# Design review: a minibinder against a gammaproteobacterial DUF3310 domain-containing protein

The surface covered by the binder was mostly helical, with aromatic and aliphatic side chains lying among polar and charged ones. It belonged to a DUF3310 domain-containing protein from Gammaproteobacteria, and the sequence shown may be a single domain of that protein.

Target sequence: MVPNALDVQVGGTHYKDCAIQPIEYIHANKLGFAEGNVVKYITRHRQKHGADDVRKVIHYCQLLLELEYGAGKTEGGV

Starting design, an 84-residue minibinder: SNEELARMIRKVSIIAKEALKHLAEAPENDPEMNLFLEVVFATKSIRELEIAKEAAEELGKGMPRAQRTLLRTLDKVLAKKRAQ

Folding the sequences together gives this model.
């Protein structure tokens, strides 16, 4: 069952008070999966899952570090 | 190079696994989640999307509802990219 018209908006009802909807920002800046989840969870935590959403932000920041900056580039020298 | 391909497969497989987990935790046919996945996977190349599809086929075997949804999303994004 899909939500009603207000609930089927891009970004859902959790984002009604946002000046810019998270999905709009994610799309316009071509953000990937990890970055997109960071934006999504940091935007909604006060209205939804509180600390659990903040923990998800931390998780996706750590994933982003691993995917883009940590893996395969820890070479210490010769 | 083989190193670059292996890195691509690893990154895309991790993303596919995370997407499956989110879909398994979400309500069935969640339009907000489905749109989010379409948007973020649209940033990937056709090759990356093909890799994501292979990863979803393997990693999603224990999550048939999530697997079905993710494969549908990837096919939709692939179709759009191939039509351009």
């Amino acid at each position: 069952m899909v939500p009603n018209a207000l609930d089927v908006q891009v970004g859902g009802t959790h984002y009604k008070d946002c000046a810019i909807q998270p999905i709009e920002y994610i799309h316009a800046n071509k953000l990937g999966f990890a970055e997109g989840n960071v934006v999504k969870y940091i935007t909604r935590h006060r209205q939804k899952h509180g600390a659990d959403d903040v923990r998800k932000v931390i998780h996706y920041c750590q994933l982003l570090l691993e995917l883009e900056y940590g893996a395969g580039k820890t070479e210490g020298g010769v | 190079s083989n190193e670059e391909l292996a890195r691509m497969i690893r990154k895309v497989s991790i993303i596919a696994k995370e997407a499956l987990k989110h879909l398994a935790e979400a309500p069935e046919n969640d339009p907000e989640m489905n749109l989010f996945l379409e948007v973020v996977f649209a940033t990937k190349s056709i090759r990356e999307l093909e890799i994501a599809k292979e990863a979803a086929e393997e990693l999603g075997k224990g999550m048939p509802r999530a697997q079905r949804t993710l494969l549908r999303t990837l096919d939709k994004v692939l179709a759009k990219k191939r039509a351009q």

All structures were predicted, and all binding outcomes were computed from them rather than measured.

The binder's first helix lay across target Phe33, Tyr41, Tyr60, Leu63 and Leu67, while its second covered a patch between target Ile23 and Asn37. Each step made one swap in the running best, initially the starting design.

## Step 1: lysine 11 to leucine

Lysine 11 to leucine was predicted to make a looser binder than the running best. In the first helix, Lys11 had rested on target Leu67 and formed a salt bridge with target Glu68. Leucine kept only the nonpolar contact, suggesting that a long, basic side chain better suited this acidic neighbourhood.

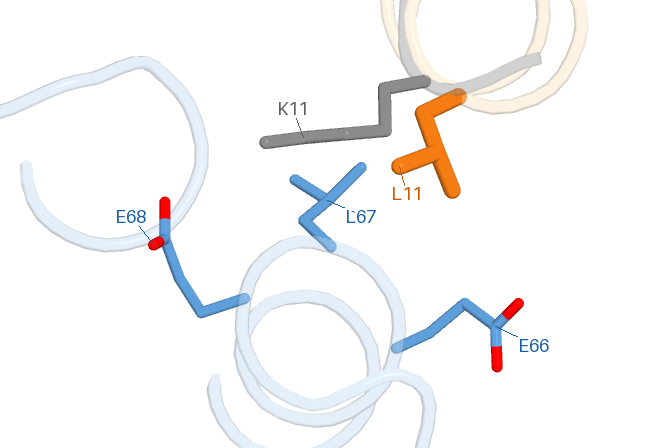
Binder lysine 11 (gray) to leucine (orange), with target Glu66, Leu67 and Glu68 in blue. Only one of the repeated predictions is pictured each time, with dashes for its possible hydrogen bonds; the text goes by what most predictions agree on, which may be fewer bonds.

## Step 2: phenylalanine 36 to glutamine

With phenylalanine 36 to glutamine, the modelled interaction lost a great deal of strength. From the second helix, Phe36 had spanned target Ile23, Ile26, Phe33, Gly36 and Asn37. The variant could not be placed reliably, so its contacts were unknown, but a flexible polar amide was probably a poor substitute on this largely hydrophobic patch.

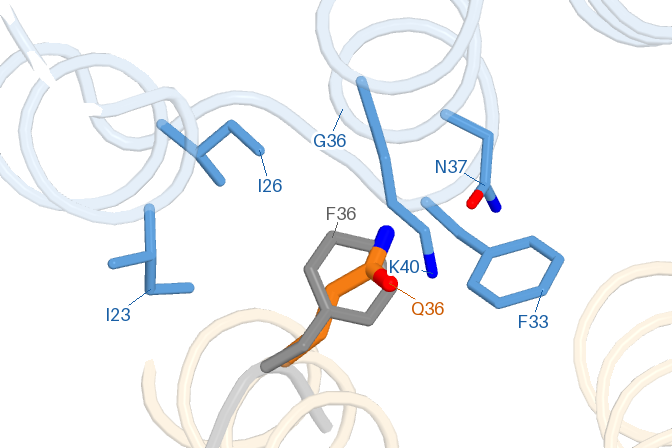
Phenylalanine 36 to glutamine, with target Ile23, Ile26, Phe33 and Asn37.

## Step 3: valine 40 to leucine

Valine 40 to leucine severely hindered predicted binding. Val40, in the second helix, had sat against target Gly32 and Phe33; leucine met target Phe33 and Gly36 instead. Binder Phe36 also lost its packing against target Phe33, as did binder His22 against target Tyr41. The longer side chain may have shifted both helices.

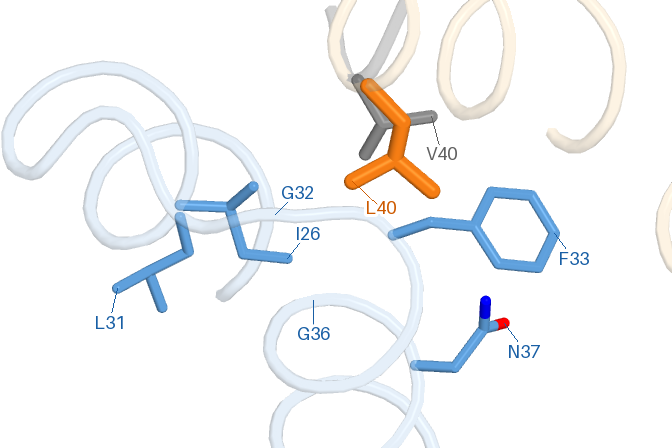
Valine 40 to leucine, with target Gly32, Phe33 and Gly36.

## Step 4: proline 31 to glutamate

Proline 31 to glutamate gave a looser binder in the prediction. Neither residue held a steady contact with the target, so contacts did not explain the loss. Proline may have helped shape the start of the second helix.

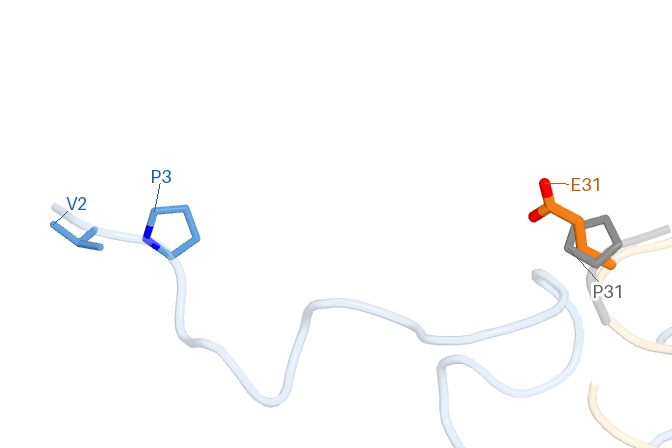
Proline 31 to glutamate, with target Val2 and Pro3.

## Step 5: phenylalanine 36 to tyrosine

The computed interaction of the phenylalanine 36 to tyrosine variant lost strength against the running best. Tyrosine kept the ring's packing partners and added hydrogen bonds to target Asn37 and the backbone of target Phe33 and Asn37. Those bonds perhaps failed to repay the cost of removing a hydroxyl from water.

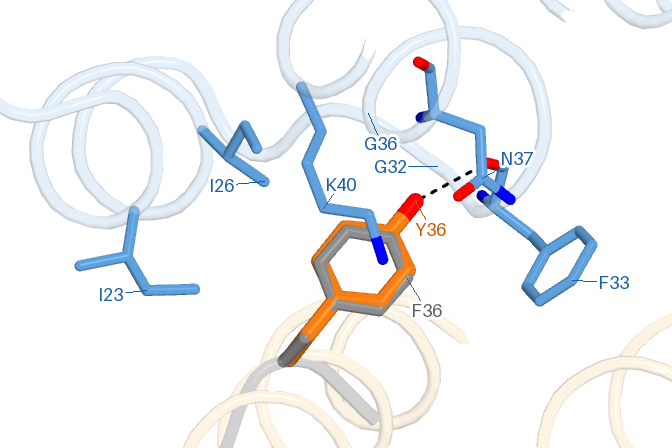
Phenylalanine 36 to tyrosine, with target Ile23, Ile26, Phe33 and Asn37.

## Step 6: valine 39 to threonine

Valine 39 to threonine was predicted to be binding-neutral and was not kept. Both side chains reached from the second helix to target Ile23, Ile26 and His27. Threonine has nearly the same branched shape as valine, which seemed to matter more here than polarity.

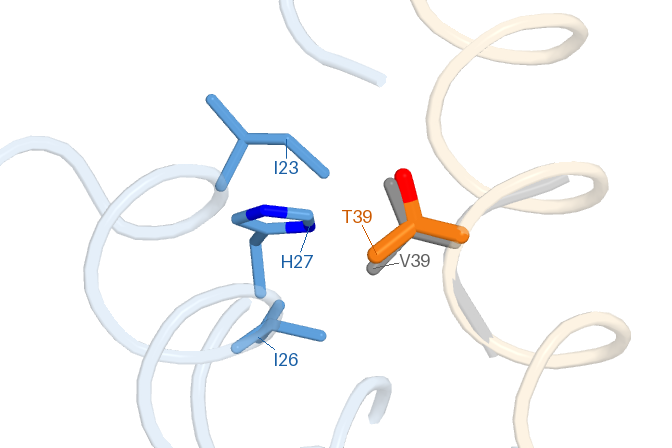
Valine 39 to threonine, with target Ile23, Ile26 and His27.

## Step 7: glutamate 32 to threonine

Glutamate 32 to threonine loosened the modelled binding. Early in the second helix, Glu32 had only grazed target Gly12, His14 and Tyr15, and threonine made no lasting contact. Such faint contacts explained little, though threonine's lower helix preference may have contributed.

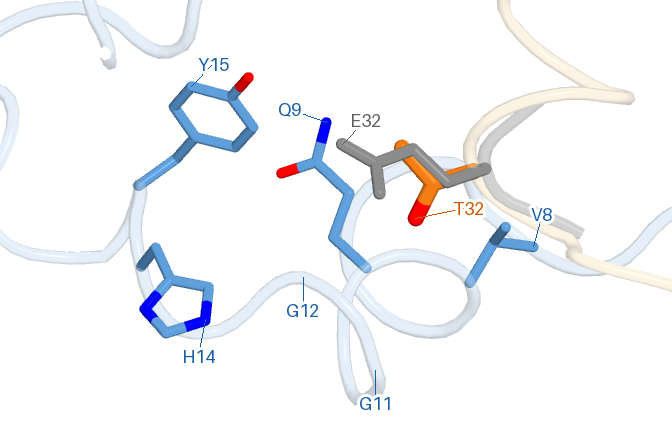
Glutamate 32 to threonine, with target Gly12, His14 and Tyr15.

## Step 8: arginine 10 to histidine

The arginine 10 to histidine variant roughly kept the predicted strength of the running best. Arg10, in the first helix, had brushed target Ala71, and histidine brushed target Glu66. Neither appeared to contribute much, and arginine stayed.

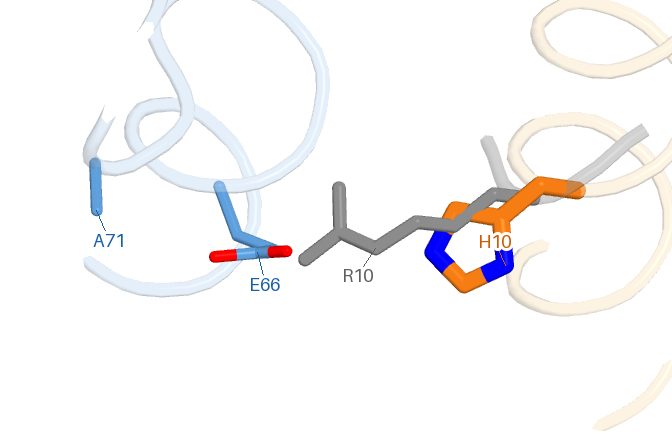
Arginine 10 to histidine, with target Glu66 and Ala71.

## Step 9: valine 39 to phenylalanine

Valine 39 to phenylalanine hindered computed binding. The ring retained valine's contacts with target Ile23 and His27 but lost target Ile26. It was probably too bulky to settle where valine and threonine had fitted.

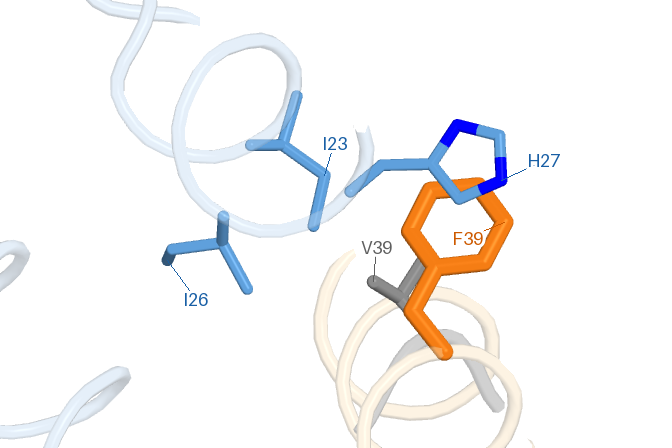
Valine 39 to phenylalanine, with target Ile23, Ile26 and His27.

## Step 10: valine 40 to isoleucine

Valine 40 to isoleucine was predicted to make the binder looser. Isoleucine met the same target residues, Gly32 and Phe33, so no lost partner accounted for the result. Together with the leucine swap, it suggested too little room for even one more carbon.

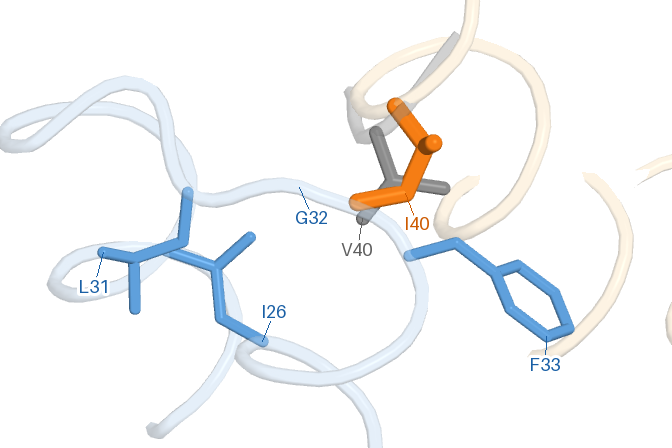
Valine 40 to isoleucine, with target Gly32 and Phe33.

## Step 11: leucine 37 to isoleucine

With leucine 37 to isoleucine, the modelled interaction weakened. Leu37, in the second helix, had pressed against target Phe33, which isoleucine scarcely reached. Moving the branch nearer the backbone apparently drew nonpolar surface away from the ring.

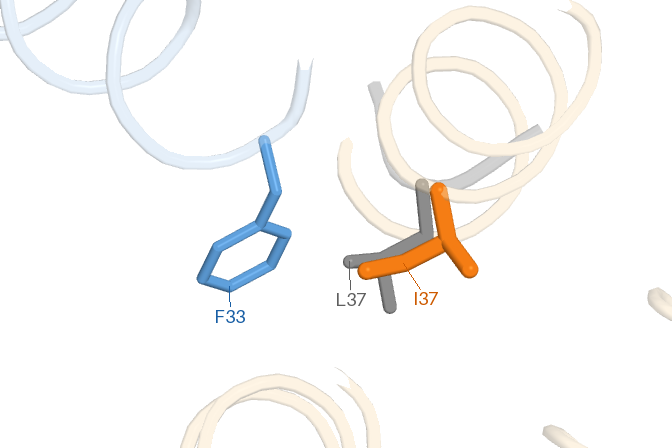
Leucine 37 to isoleucine, with target Phe33.

## Step 12: glutamate 4 to lysine

Glutamate 4 to lysine was neutral for predicted binding. Neither residue, early in the first helix, engaged the target consistently, which probably made the charge reversal harmless. The starting design remained the running best.

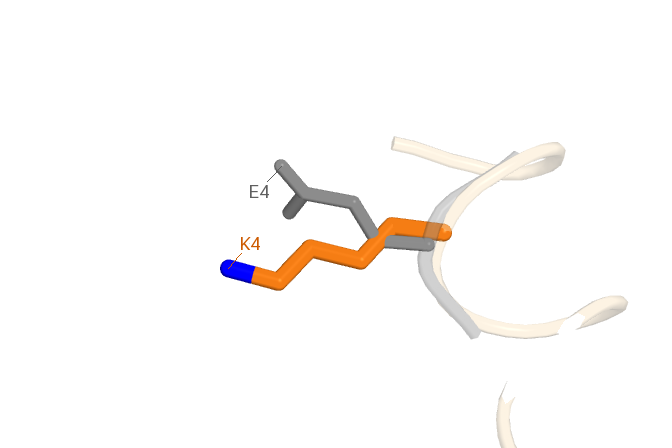
Glutamate 4 to lysine, with no target residue near enough to draw.

## Step 13: methionine 33 to glutamate

Methionine 33 to glutamate was predicted to make a tighter binder, which became the running best. In the second helix, Met33 had only skimmed target Lys40, whereas glutamate formed a salt bridge with it. A second bridge appeared between binder Glu25 and target Lys56. Pairing these target lysines with acids plausibly explained the gain.

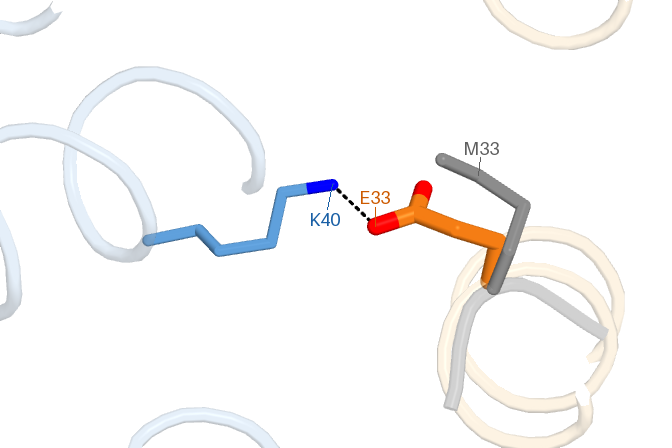
Methionine 33 to glutamate, with target Lys40.

## Step 14: histidine 22 to glutamate

With histidine 22 to glutamate, the computed interaction gained strength over the running best. In that design, His22 of the first helix had hydrogen-bonded to target Lys40 and leaned on target Tyr41. Glutamate packed against and hydrogen-bonded to both target Tyr41 and Tyr60, and formed a salt bridge with target Lys56. A carboxylate seemed well matched to two hydroxyl donors beside a positive charge. Binder Glu22 was carried forward with Glu33.

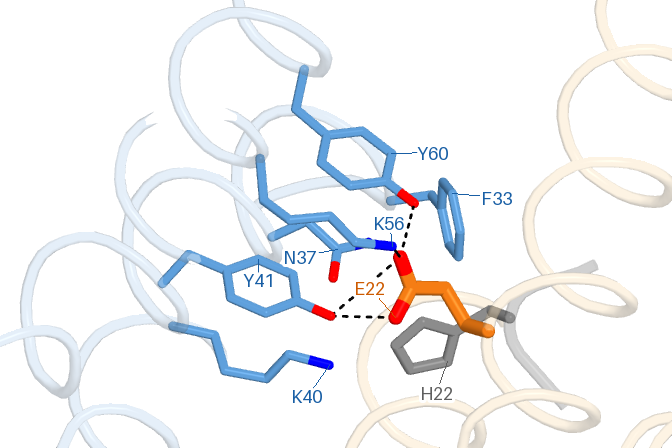
Histidine 22 to glutamate, with target Lys40, Tyr41, Lys56 and Tyr60.

## Step 15: isoleucine 15 to tyrosine

Isoleucine 15 to tyrosine was binding-neutral in the prediction and was not adopted. This first-helix position kept its contacts with target Phe33 and Leu67 and added target Ala34. Binder Glu18 gained packing against target His59 and Tyr60, while binder Phe36 lost a contact it had acquired with target Lys40. These changes may have offset one another.

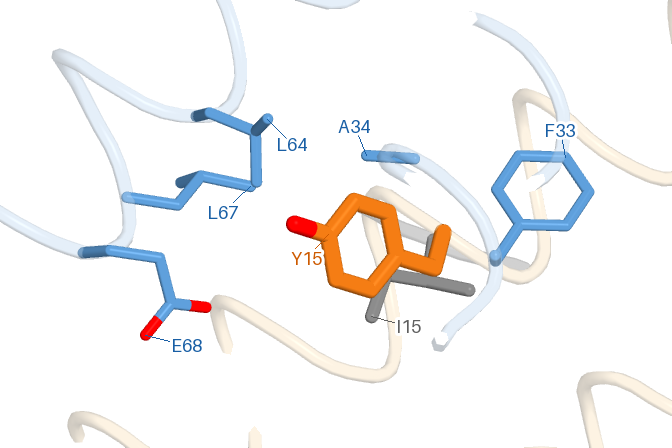
Isoleucine 15 to tyrosine, with target Phe33, Ala34 and Leu67.

## Step 16: lysine 11 to arginine

Lysine 11 to arginine left modelled binding neither tighter nor looser, so lysine stayed. Both residues lay against target Leu67 and hydrogen-bonded to its backbone. Arginine added a salt bridge to target Glu68, which lysine no longer made in this design, suggesting that the bridge itself was worth little.

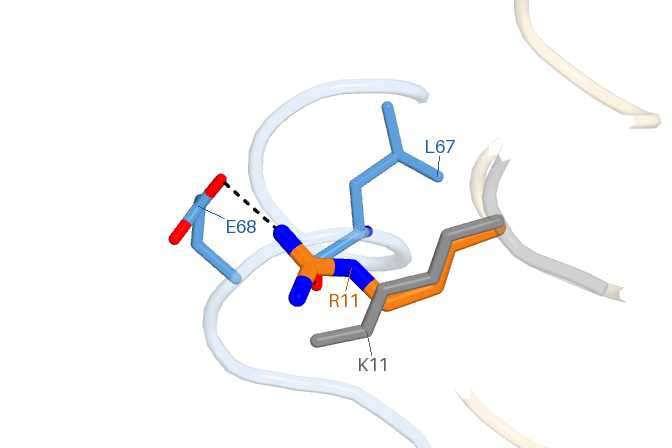
Lysine 11 to arginine, with target Leu67 and Glu68.

## Step 17: glutamate 22 to tyrosine

The glutamate 22 to tyrosine variant lost predicted strength against the running best. Tyrosine lay against target Phe33 and Asn37 and hydrogen-bonded to target Lys40, giving up glutamate's links to target Tyr41, Tyr60 and Lys56. A large neutral ring apparently could not replace that polar network.

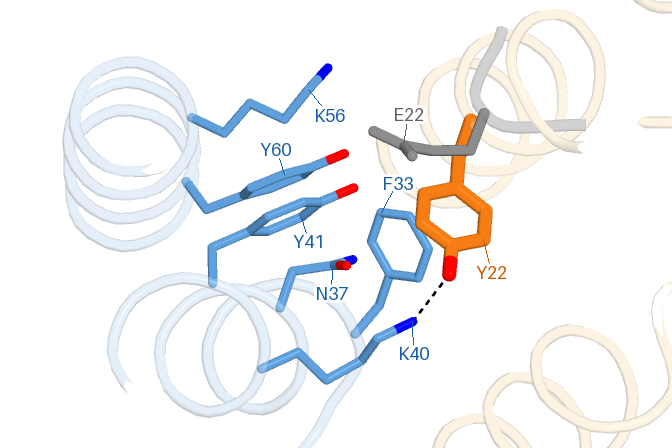
Glutamate 22 to tyrosine, with target Phe33, Asn37, Lys40, Tyr41, Lys56 and Tyr60.

## Step 18: glutamate 18 to proline

Glutamate 18 to proline hindered modelled binding. Glu18 had rested on target Phe33 and Leu63 and hydrogen-bonded to target His59. Proline kept only target Phe33, and binder Phe36 lost touch with target Lys40. Lacking a backbone amide hydrogen, proline may also have distorted the first helix.

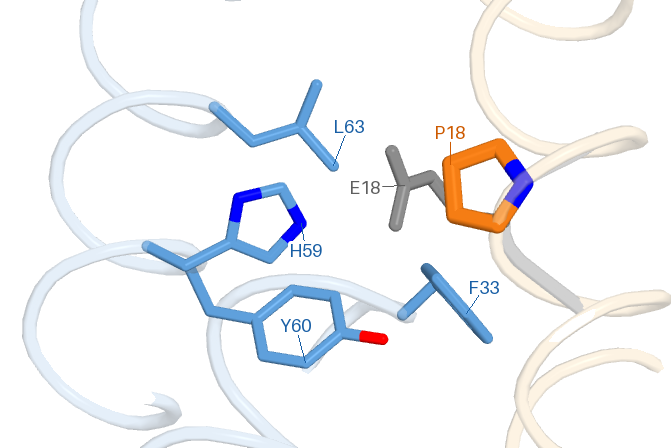
Glutamate 18 to proline, with target Phe33, His59 and Leu63.

## Step 19: glutamate 18 to tyrosine

Glutamate 18 to tyrosine was predicted to make the binder neither tighter nor looser, and was not kept. Tyrosine covered target Phe33, His59 and Leu63 without glutamate's hydrogen bond, and binder Phe36 again lost target Lys40. Proline's penalty therefore more plausibly reflected its short reach or helix strain than those two losses.

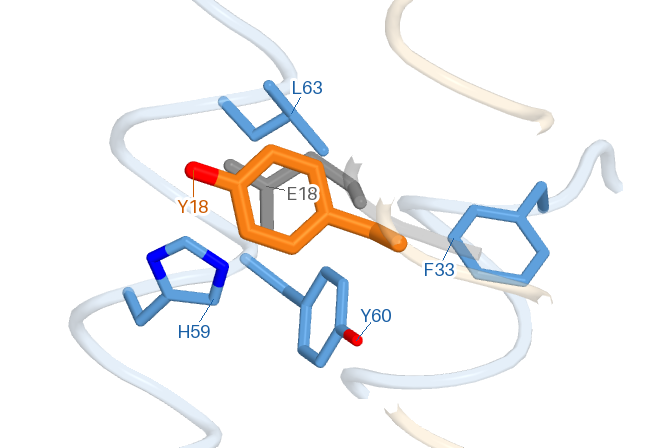
Glutamate 18 to tyrosine, with target Phe33, His59 and Leu63.

## The final design

The best design overall carried two swaps, methionine 33 to glutamate and histidine 22 to glutamate. Its predicted binding was far better than that of the starting design, and its interface was modelled with confidence.

Final sequence: SNEELARMIRKVSIIAKEALKELAEAPENDPEENLFLEVVFATKSIRELEIAKEAAEELGKGMPRAQRTLLRTLDKVLAKKRAQ

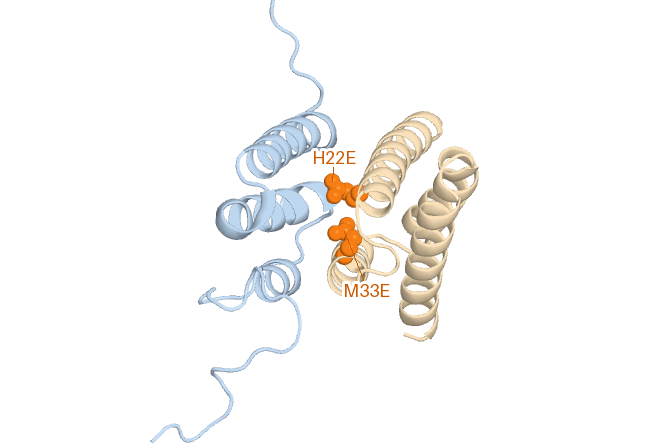
The final complex, with the target pale blue, the binder pale orange and the changed side chains as orange spheres.

## What this target wanted from a binder

The predictions favored a closely fitted hydrophobic centre around target Phe33 and Ile26. On the binder, that meant phenylalanine at 36, leucine at 37, valine at 40 and a small branched residue, valine or threonine, at 39. Binder Ile14 and Ile15 extended the packing to target Leu67, with tyrosine tolerated at 15.

Beside that centre, both predicted gains came from acids: binder Glu33 facing target Lys40, and binder Glu22 facing target Tyr41, Tyr60 and Lys56. The models also preferred lysine or arginine at binder position 11, and a side chain at 18 long enough to reach target Leu63.

The predictions argued most strongly against glutamine at binder position 36 and leucine at 40. They also disfavored tyrosine at 22 or 36, isoleucine at 37 or 40, phenylalanine at 39, leucine at 11 and proline at 18. Binder Pro31 and Glu32 fared better than the one replacement tried for each, despite making little or no contact with the target.